Student: The target is a pyridoxamine 5'-phosphate oxidase-related FMN-binding protein from Natrialbaceae.

Target sequence: MGDIGDAISSRMAEKFFASQGHGVLSLAKDNDGYGIPVSYGYDLESERCILQFVTESESQKQQFLETSETVTLTAYEYGSDGTWQSVVATGSLQSLSNDAVANWAAAIFFTQASNIETASRREDSDSEVEWYEYDIETLTGRTNTDGDSNESASRLE

Starting minibinder sequence: PSPESVRILERIVADLERDNRELIARGDATKREVRRLIARHVDRYMRALGGGDKRLYLRFFNALLRVSDAFKAYEARRAQ

Computed backbone of the complex, before any changes:
């Protein structure tokens, strides 16, 4: 196969996704794309995903968020030895109120997310901290290093 | 926020940060243990104070961020 890596199982894709905690969220508006690095928390047990943004009023990011119905979130890792893994999630964002974040979402986000932006330290800023639940519809992963899964899948083709 | 509510928040934050320091001091703490610690104190906060006071919840979330940052620094040192 001349493929760019091999597909991995749904369970392994979930584990990889949960392990990363940061990635690129891709938004769209009328064929224009807009990518945002984000921190996210994905909880394997509940299968819930929480994102945090820092936005300013009337930002380009805010306009894309208001018009994108389906968005993708990509997480990936490259090793120095040429190994790599990636997952792509597709789904939709649902805005969370601050009360909802004070409940269960904080436990997920602060235990699973990485590279968390410290927007709260900018208390004198007019930036707003916005929270979303990412309602995942699909999650697929690829790798060039899972020899047991990759070898088995290759032999079956 | 009332002075009583602030005092309750300060007690929860102090306990949360102390518990995290004790986990780190063990030298073998796991991310799962930090998650359990966070979940326990989030539950404690919500039962005692609820989610309606934005200033209290922001202060609590800042404490959670400090706990997360301290554990990540610990993980980085251990990987060396």
């Amino acid at each position: 196969m001349g493929d760019i890596g091999d597909a991995i199982s749904s369970r392994m894709a979930e584990k990889f996704f949960a392990s990363q905690g940061h990635g690129v969220l891709s938004l769209a508006k009328d064929n224009d794309g807009y990518g945002i690095p984000v921190s996210y928390g994905y909880d394997l047990e509940s299968e819930r995903c929480i994102l945090q943004f820092v936005t300013e009023s009337e930002s380009q990011k805010q306009q894309f968020l208001e018009t994108s119905e389906t968005v993708t979130l990509t997480a990936y890792e490259y090793g120095s030895d040429g190994t790599w893994q990636s997952v792509v999630a597709t789904g939709s964002l649902q805005s969370l109120s601050n009360d909802a974040v004070a409940n269960w979402a904080a436990a997920i986000f602060f235990t699973q997310a990485s590279n968390i932006e410290t927007a709260s330290r900018r208390e004198d800023s007019d930036s707003e901290v916005e929270w979303y639940e990412y309602d995942i519809e699909t999650l697929t992963g690829r790798t060039n290093t899972d020899g047991d899964s990759n070898e088995s899948a290759s032999r079956l083709e | 926020p009332s002075p009583e509510s602030v005092r309750i928040l300060e007690r929860i934050v102090a306990d949360l940060e102390r518990d995290n320091r004790e986990l780190i001091a063990r030298g073998d703490a796991t991310k799962r243990e930090v998650r359990r610690l966070i979940a326990r104190h989030v539950d404690r906060y919500m039962r005692a104070l609820g989610g309606g006071d934005k200033r209290l919840y922001l202060r609590f979330f800042n404490a959670l961020l400090r706990v997360s940052d301290a554990f990540k620094a610990y993980e980085a040192r251990r990987a060396q």

Tutor: All the structures and binding effects here are computed predictions, not measurements.

Student: The first substitution is N62→K in the binder's third helix, where the asparagine just grazes target S120 and E123. Would this design outcompete the starting one?

Tutor: No, it is predicted to lose, so the start remains the incumbent, our best design so far. The lysine design has no reliably modelled binding position, which leaves the cause unclear.

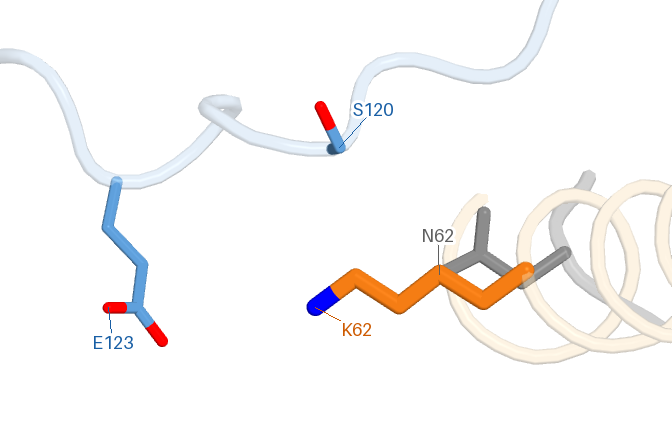
Binder N62→K near target S120 and E123, with the old side chain gray, the new one orange and target residues blue. The close-ups each come from a single predicted structure, whose polar contacts are dashed; some don't hold up in repeat predictions, and the text doesn't count them.

Student: Binder S68, also in helix 3, lightly touches target F110. Would S68→F help or hurt the interaction?

Tutor: Hurt, by the prediction. The complex becomes too uncertain to assign contacts. Possibly a phenyl ring needs more room beside F110 than the small serine leaves.

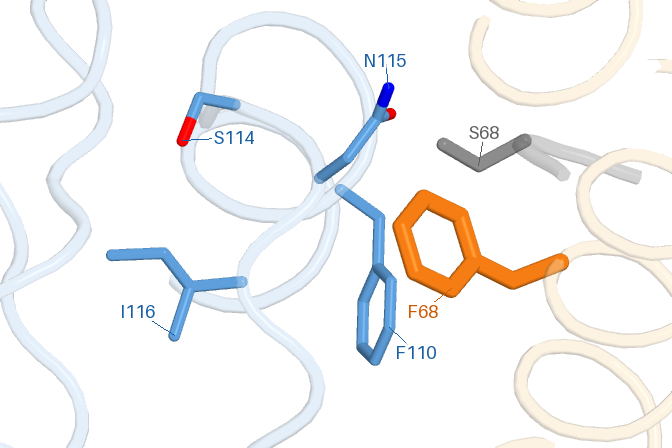
Binder S68→F with target F110, S114, N115 and I116.

Student: G51 lies in a binder loop, brushing target A102. What consequence does G51→P have for binding?

Tutor: Essentially none is predicted, so glycine stays. Proline rests against target N98 and D99. Elsewhere, binder A39 and V42 meet target N103, and binder Y57 hydrogen-bonds to target W131. Extra contacts need not add up to a better design.

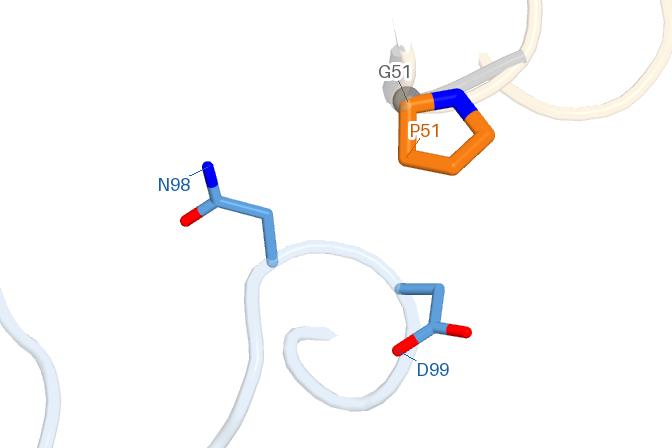
Binder G51→P with target N98 and D99, the old binder superimposed on the new pose.

Student: In helix 2, binder R35 forms a salt bridge with target D43 and leans on T111. Is R35→A a gain-of-affinity substitution?

Tutor: Yes, predicted affinity improves, and this design becomes the incumbent. Alanine gives up the salt bridge and only skims target A107 and T111. However, binder I38 gains packing against target A106, as do binder A39 and V42 against target N103. Removing a long side chain may let helix 2 settle better against the target's helix.

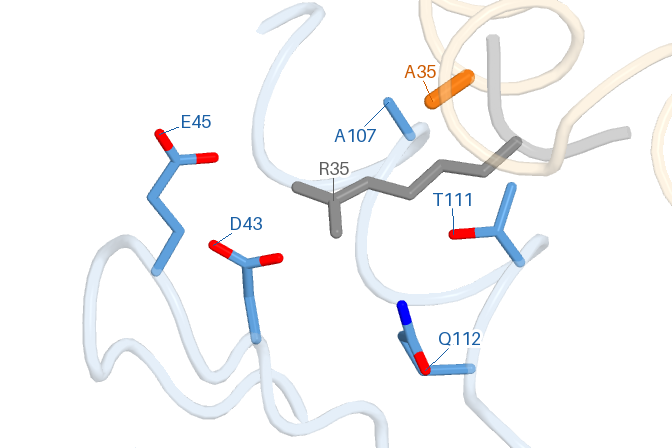
Binder R35→A with target D43, E45, A107, T111 and Q112.

Student: So binder I38 now sits against target A106 and A107. Hypothetically, would I38→E make binding worse or better?

Tutor: Far worse, in the prediction, and no dependable bound arrangement emerges. The likely problem is putting a charge against nonpolar methyl groups, where glutamate would shed water without gaining a polar partner.

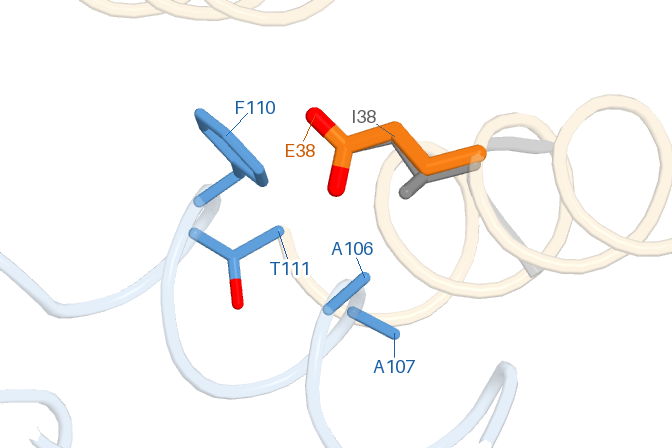
Binder I38→E, overlaid on the earlier design's pose, with target A106, A107, F110 and T111.

Student: Binder L64 in helix 3 lies against target F110. What is the verdict on L64→F?

Tutor: Strongly detrimental to predicted binding. The binder cannot be placed with confidence, so any explanation is tentative. Both residues are hydrophobic, which suggests that shape matters: a broad, rigid ring may not fit where leucine does.

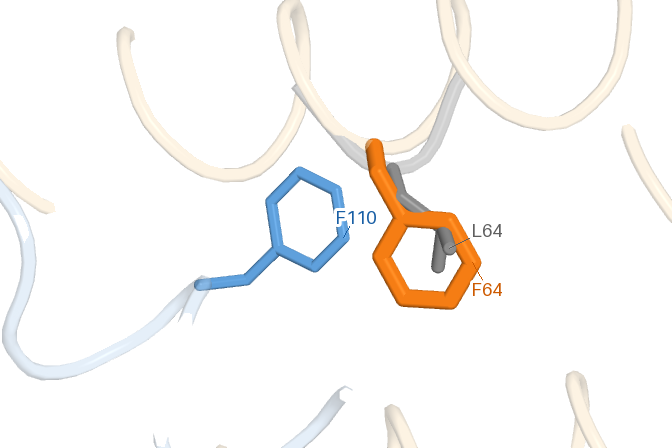
Binder L64→F, overlaid on the earlier design's pose, with target F110.

Student: Binder Y57 in helix 3 contacts target N98 and hydrogen-bonds to W131. Would the Y57→R design outcompete the incumbent?

Tutor: Plausibly not; they are modelled as evenly matched, and tyrosine stays. Arginine keeps the N98 contact without the W131 bond. Binder G51 loses its backbone hydrogen bond to target D99, and binder F61 loses its packing with target F110 and V129. The contacts do not explain why this costs so little.

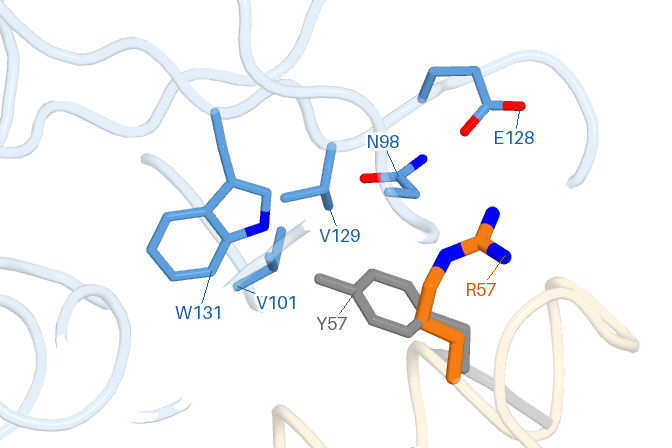
Binder Y57→R with target N98, V101, E128, V129 and W131.

Student: Binder R32 in helix 2 makes a salt bridge with target E45. Would R32→F help or hurt?

Tutor: It is expected to hurt. Phenylalanine finds no lasting contact with the target, so the charge pair is probably lost with nothing in return, unlike at binder position 35.

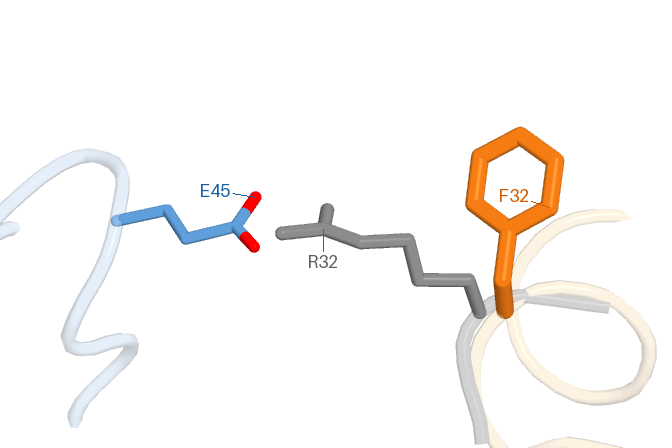
Binder R32→F with target E45.

Student: In the incumbent, binder S68 nestles against target F110 and hydrogen-bonds to its backbone. What does S68→L do to binding?

Tutor: Predicted binding becomes much weaker, with no trustworthy placement of the binder. Leucine, like phenylalanine earlier, adds bulk and removes the hydroxyl. The pair suggests that this spot suits a small polar residue, though it cannot separate size from hydrogen bonding.

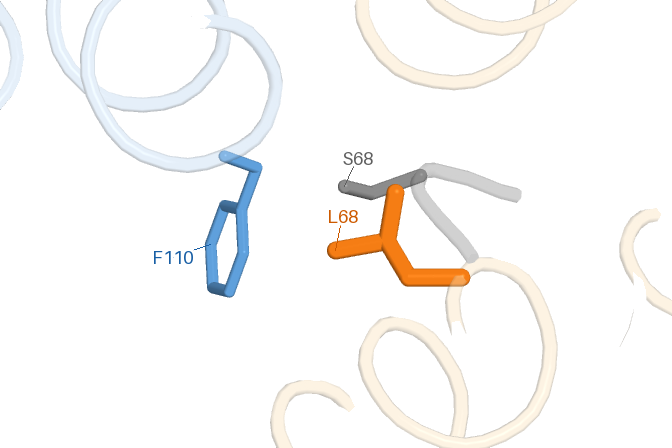
Binder S68→L with target F110.

Student: Binder A39 in helix 2 packs against target N103. Does A39→G gain affinity?

Tutor: No, it reduces predicted affinity. Glycine makes only glancing contact with target N103 and A107. Losing the methyl group probably costs packing, and glycine's flexibility may also make the helix less stable.

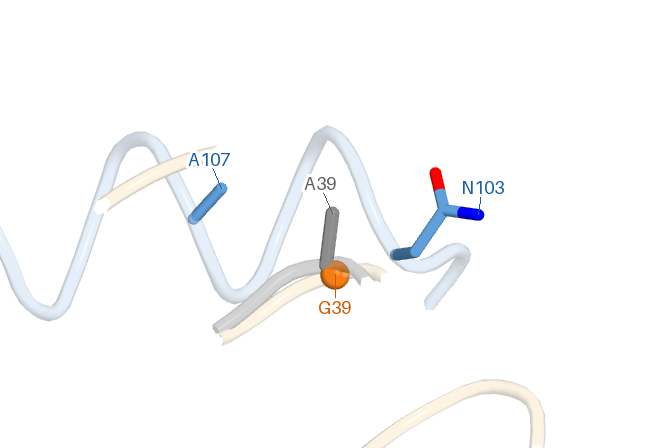
Binder A39→G with target N103 and A107.

Student: Binder L65 in helix 3 rests on target I116. Hypothetically, would L65→W make this a worse binder or a better one?

Tutor: Far better, the prediction says, and W65 joins A35 in the new incumbent. Tryptophan spreads across target S39 in a strand, F109 and F110 in a helix, and A113, S114 and N115 in the following loop. Binder I38 also reaches target F110, while binder R55 meets target D124 and hydrogen-bonds to its backbone. The large indole ring likely fills a space that leucine cannot span.

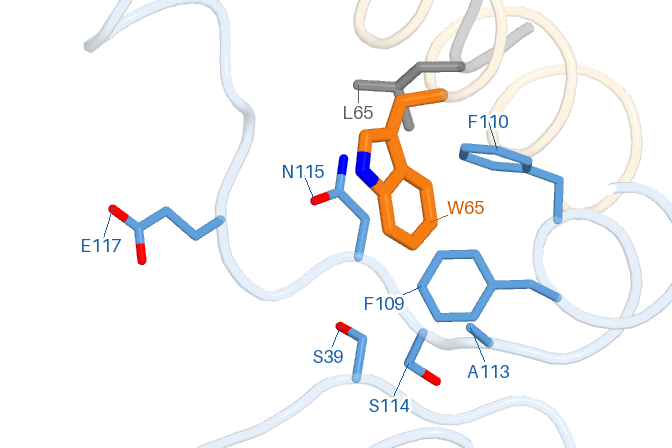
Binder L65→W with target S39, F109, F110, A113, S114, N115 and E117.

Student: Binder K31 in helix 2 leans on target T111. Your verdict on K31→T?

Tutor: Neutral in the prediction, so lysine stays. Threonine also packs against T111, suggesting that this contact needs neither length nor charge. Meanwhile, binder K72 gains contact with target Q112 and loses a hydrogen bond to the target's F110 backbone.

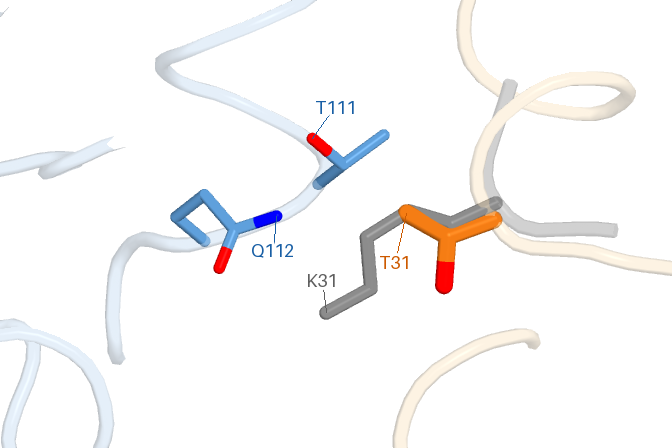
Binder K31→T with target T111 and Q112.

Student: Binder Y57 now lies against target V129 and still hydrogen-bonds to W131. Would the Y57→F design outcompete the incumbent?

Tutor: No, it is predicted to lose by a wide margin. The ring still meets V129, but the hydroxyl and the W131 bond are gone, as are binder R55's contacts with target D124. The hydroxyl may matter in this incumbent. Yet arginine also lacks that bond and is tolerated in the earlier L65 background, so the bond alone is an incomplete explanation.

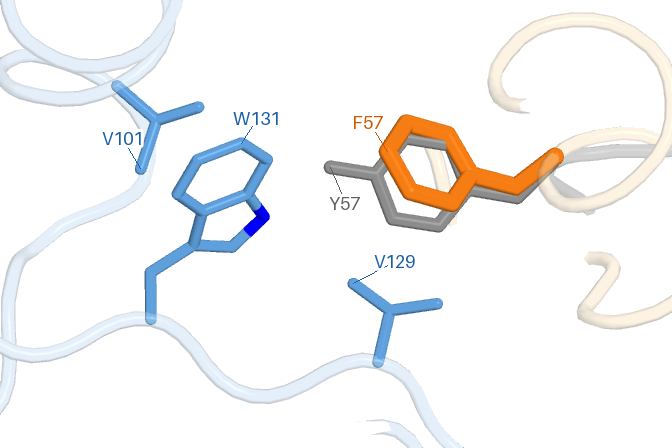
Binder Y57→F with target V101, V129 and W131.

Student: Binder K72 in helix 3 hydrogen-bonds to the backbone of target F110 and A113. Does K72→N help or hurt?

Tutor: It hurts the modelled interaction. Asparagine scarcely reaches A113, and binder R55 again loses hold of target D124. Lysine's length probably lets its amino group reach backbone carbonyls at the end of the target helix.

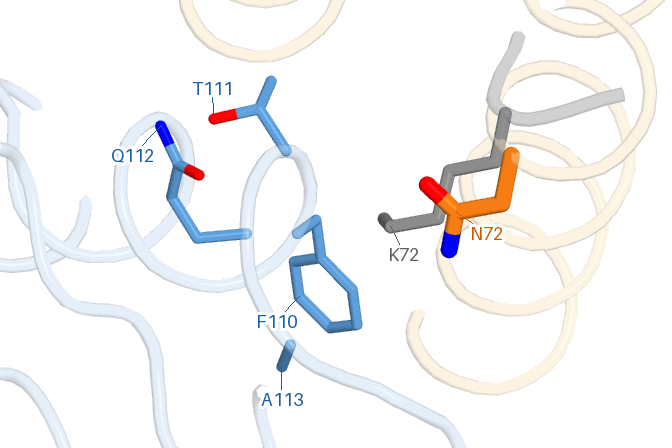
Binder K72→N with target F110, T111, Q112 and A113.

Student: Binder R55 itself, in helix 3, packs against target D124 and bonds to its backbone. What follows from R55→E?

Tutor: Computed binding becomes weaker. Glutamate only brushes target E123, and hydrogen bonds disappear between binder N62 and target E123 and between binder K72 and the target's F110 backbone. This target loop carries E123, D124 and D126, so it plausibly repels another negative charge.

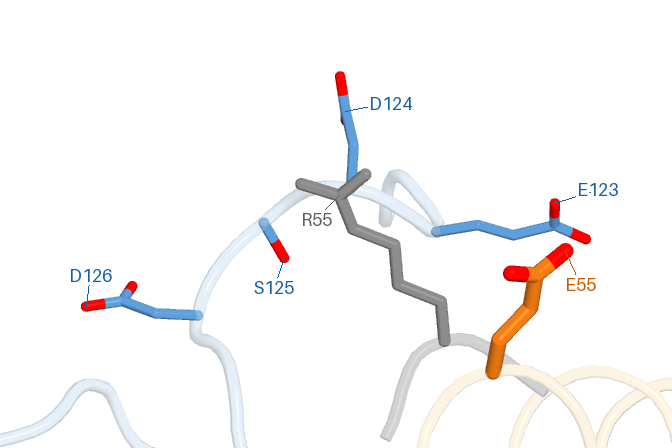
Binder R55→E with target E123, D124, S125 and D126.

Student: Binder N62 now hydrogen-bonds to target E123 and the backbone of S120. Is N62→R a gain-of-affinity substitution?

Tutor: No, expected affinity falls. Arginine keeps the S120 bond and forms a salt bridge with E123, but binder R55 loses its contacts with target D124, and binder R59 its packing against E123. Since lysine also fares worse here, a long cationic residue may disturb its neighbors more than it contributes.

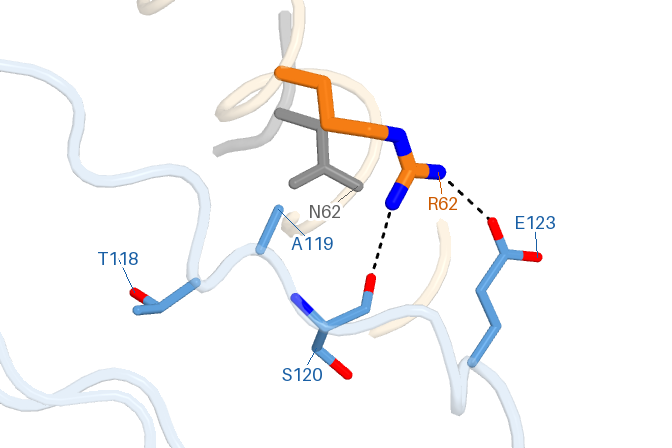
Binder N62→R with target T118, A119, S120 and E123.

Student: Binder F61 in helix 3 sits among target Q52, F110, V129 and W131. Hypothetically, would F61→N make binding worse or better?

Tutor: Better, as modelled, so the incumbent now carries N61 with A35 and W65. Asparagine keeps the V129 contact and hydrogen-bonds to Q52, a target strand residue. The gain comes despite lost salt bridges from binder R32 to target E45 and binder K54 to target E128, and the loss of binder R55's bond to the target's D124 backbone. Giving Q52 a compact polar partner may outweigh the ring's broader packing.

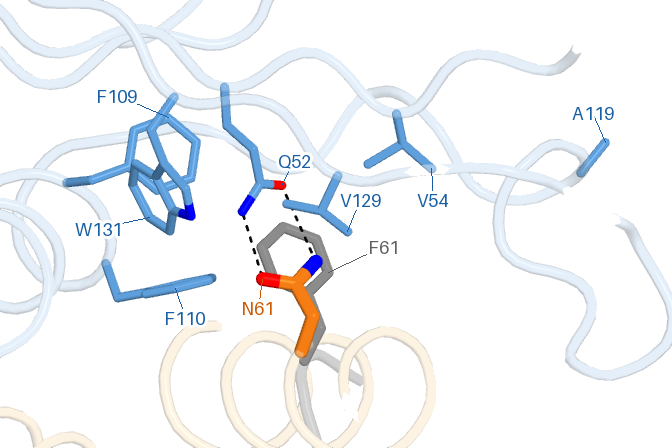
Binder F61→N with target Q52, V54, F109, F110, A119, V129 and W131.

Student: Binder V34 in helix 2 has only faint contact with target T111. Verdict on V34→H?

Tutor: Predicted to be neutral, so valine stays. Histidine touches T111 just as lightly, and binder I38 slips off target A106. Position 34 probably lies too near the rim for this exchange to matter.

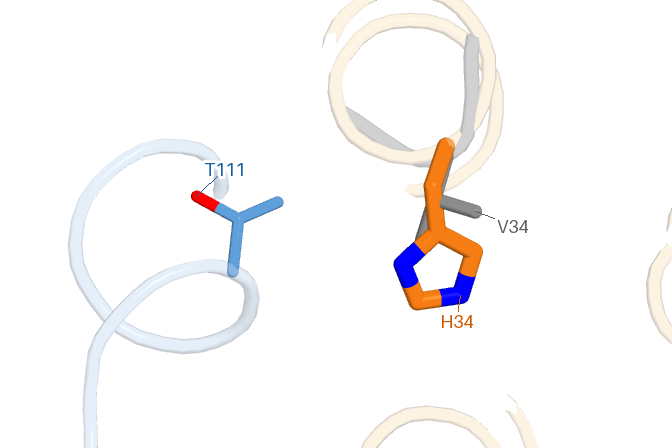
Binder V34→H with target T111.

Student: Binder A35 only skims target A107 and T111. Would the A35→V design outcompete the incumbent?

Tutor: No, the prediction is that it would lose. Valine packs against target W104, A107 and T111, while binder V34 gains target T111 and binder M46 gains target D99. But binder I38 loses target A106, and binder V42 loses target V101. With alanine ahead of both arginine and valine, bulk here may prop helix 2 away from its best fit.

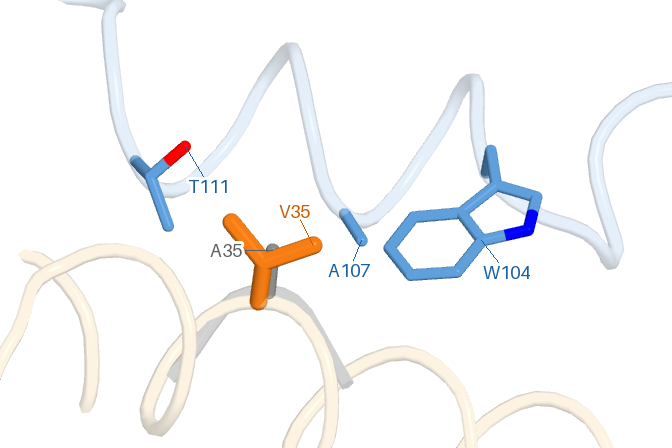
Binder A35→V with target W104, A107 and T111.

Student: Which design ranks best overall?

Tutor: The one combining R35→A, L65→W and F61→N. It is predicted to bind far better than the start, and its interface is modelled with confidence.

Final sequence: PSPESVRILERIVADLERDNRELIARGDATKREVARLIARHVDRYMRALGGGDKRLYLRFNNALWRVSDAFKAYEARRAQ

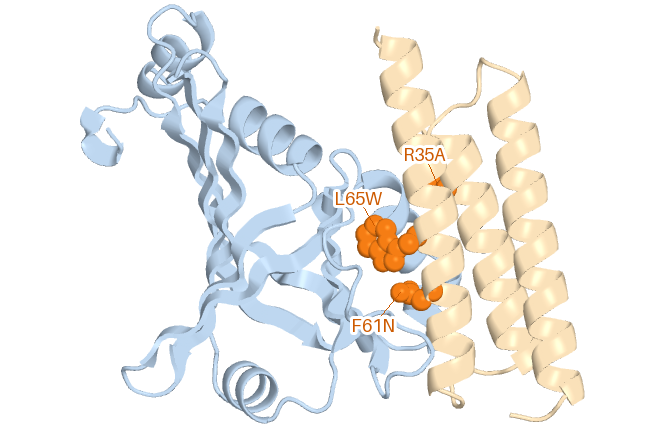
The whole final complex, with the target pale blue, the binder pale orange and side chains that differ from the start as orange spheres.

Student: What does this target want from a binder?

Tutor: The predictions favor a close fit around target F110 and the loop after it, supplied mostly by binder helix 3. That means a large aromatic tryptophan at 65, leucine at 64, a small serine at 68 bonding to the target backbone, and a long lysine at 72 reaching that backbone too.

Toward the target's strands, they favor polar partners: binder N61 for target Q52, and binder Y57 for target W131. Beside the acidic loop, they prefer arginine to glutamate at binder 55, and asparagine at 62. Binder R59 also pairs with target E123, though no substitution tests it.

On binder helix 2, they favor hydrophobic I38 against target A106, A107 and F110, with alanines at 35 and 39. Binder positions 31 and 34 tolerate the substitutions tried.

As for what to avoid in the binder, the predictions argue against extra bulk at 35, 64 or 68, negative charge at 38 or 55, long cations at 62, glycine at 39, a shorter neutral residue at 72, and phenylalanine at 32 or 57. An added contact or salt bridge is best judged by what happens to the rest of the interface.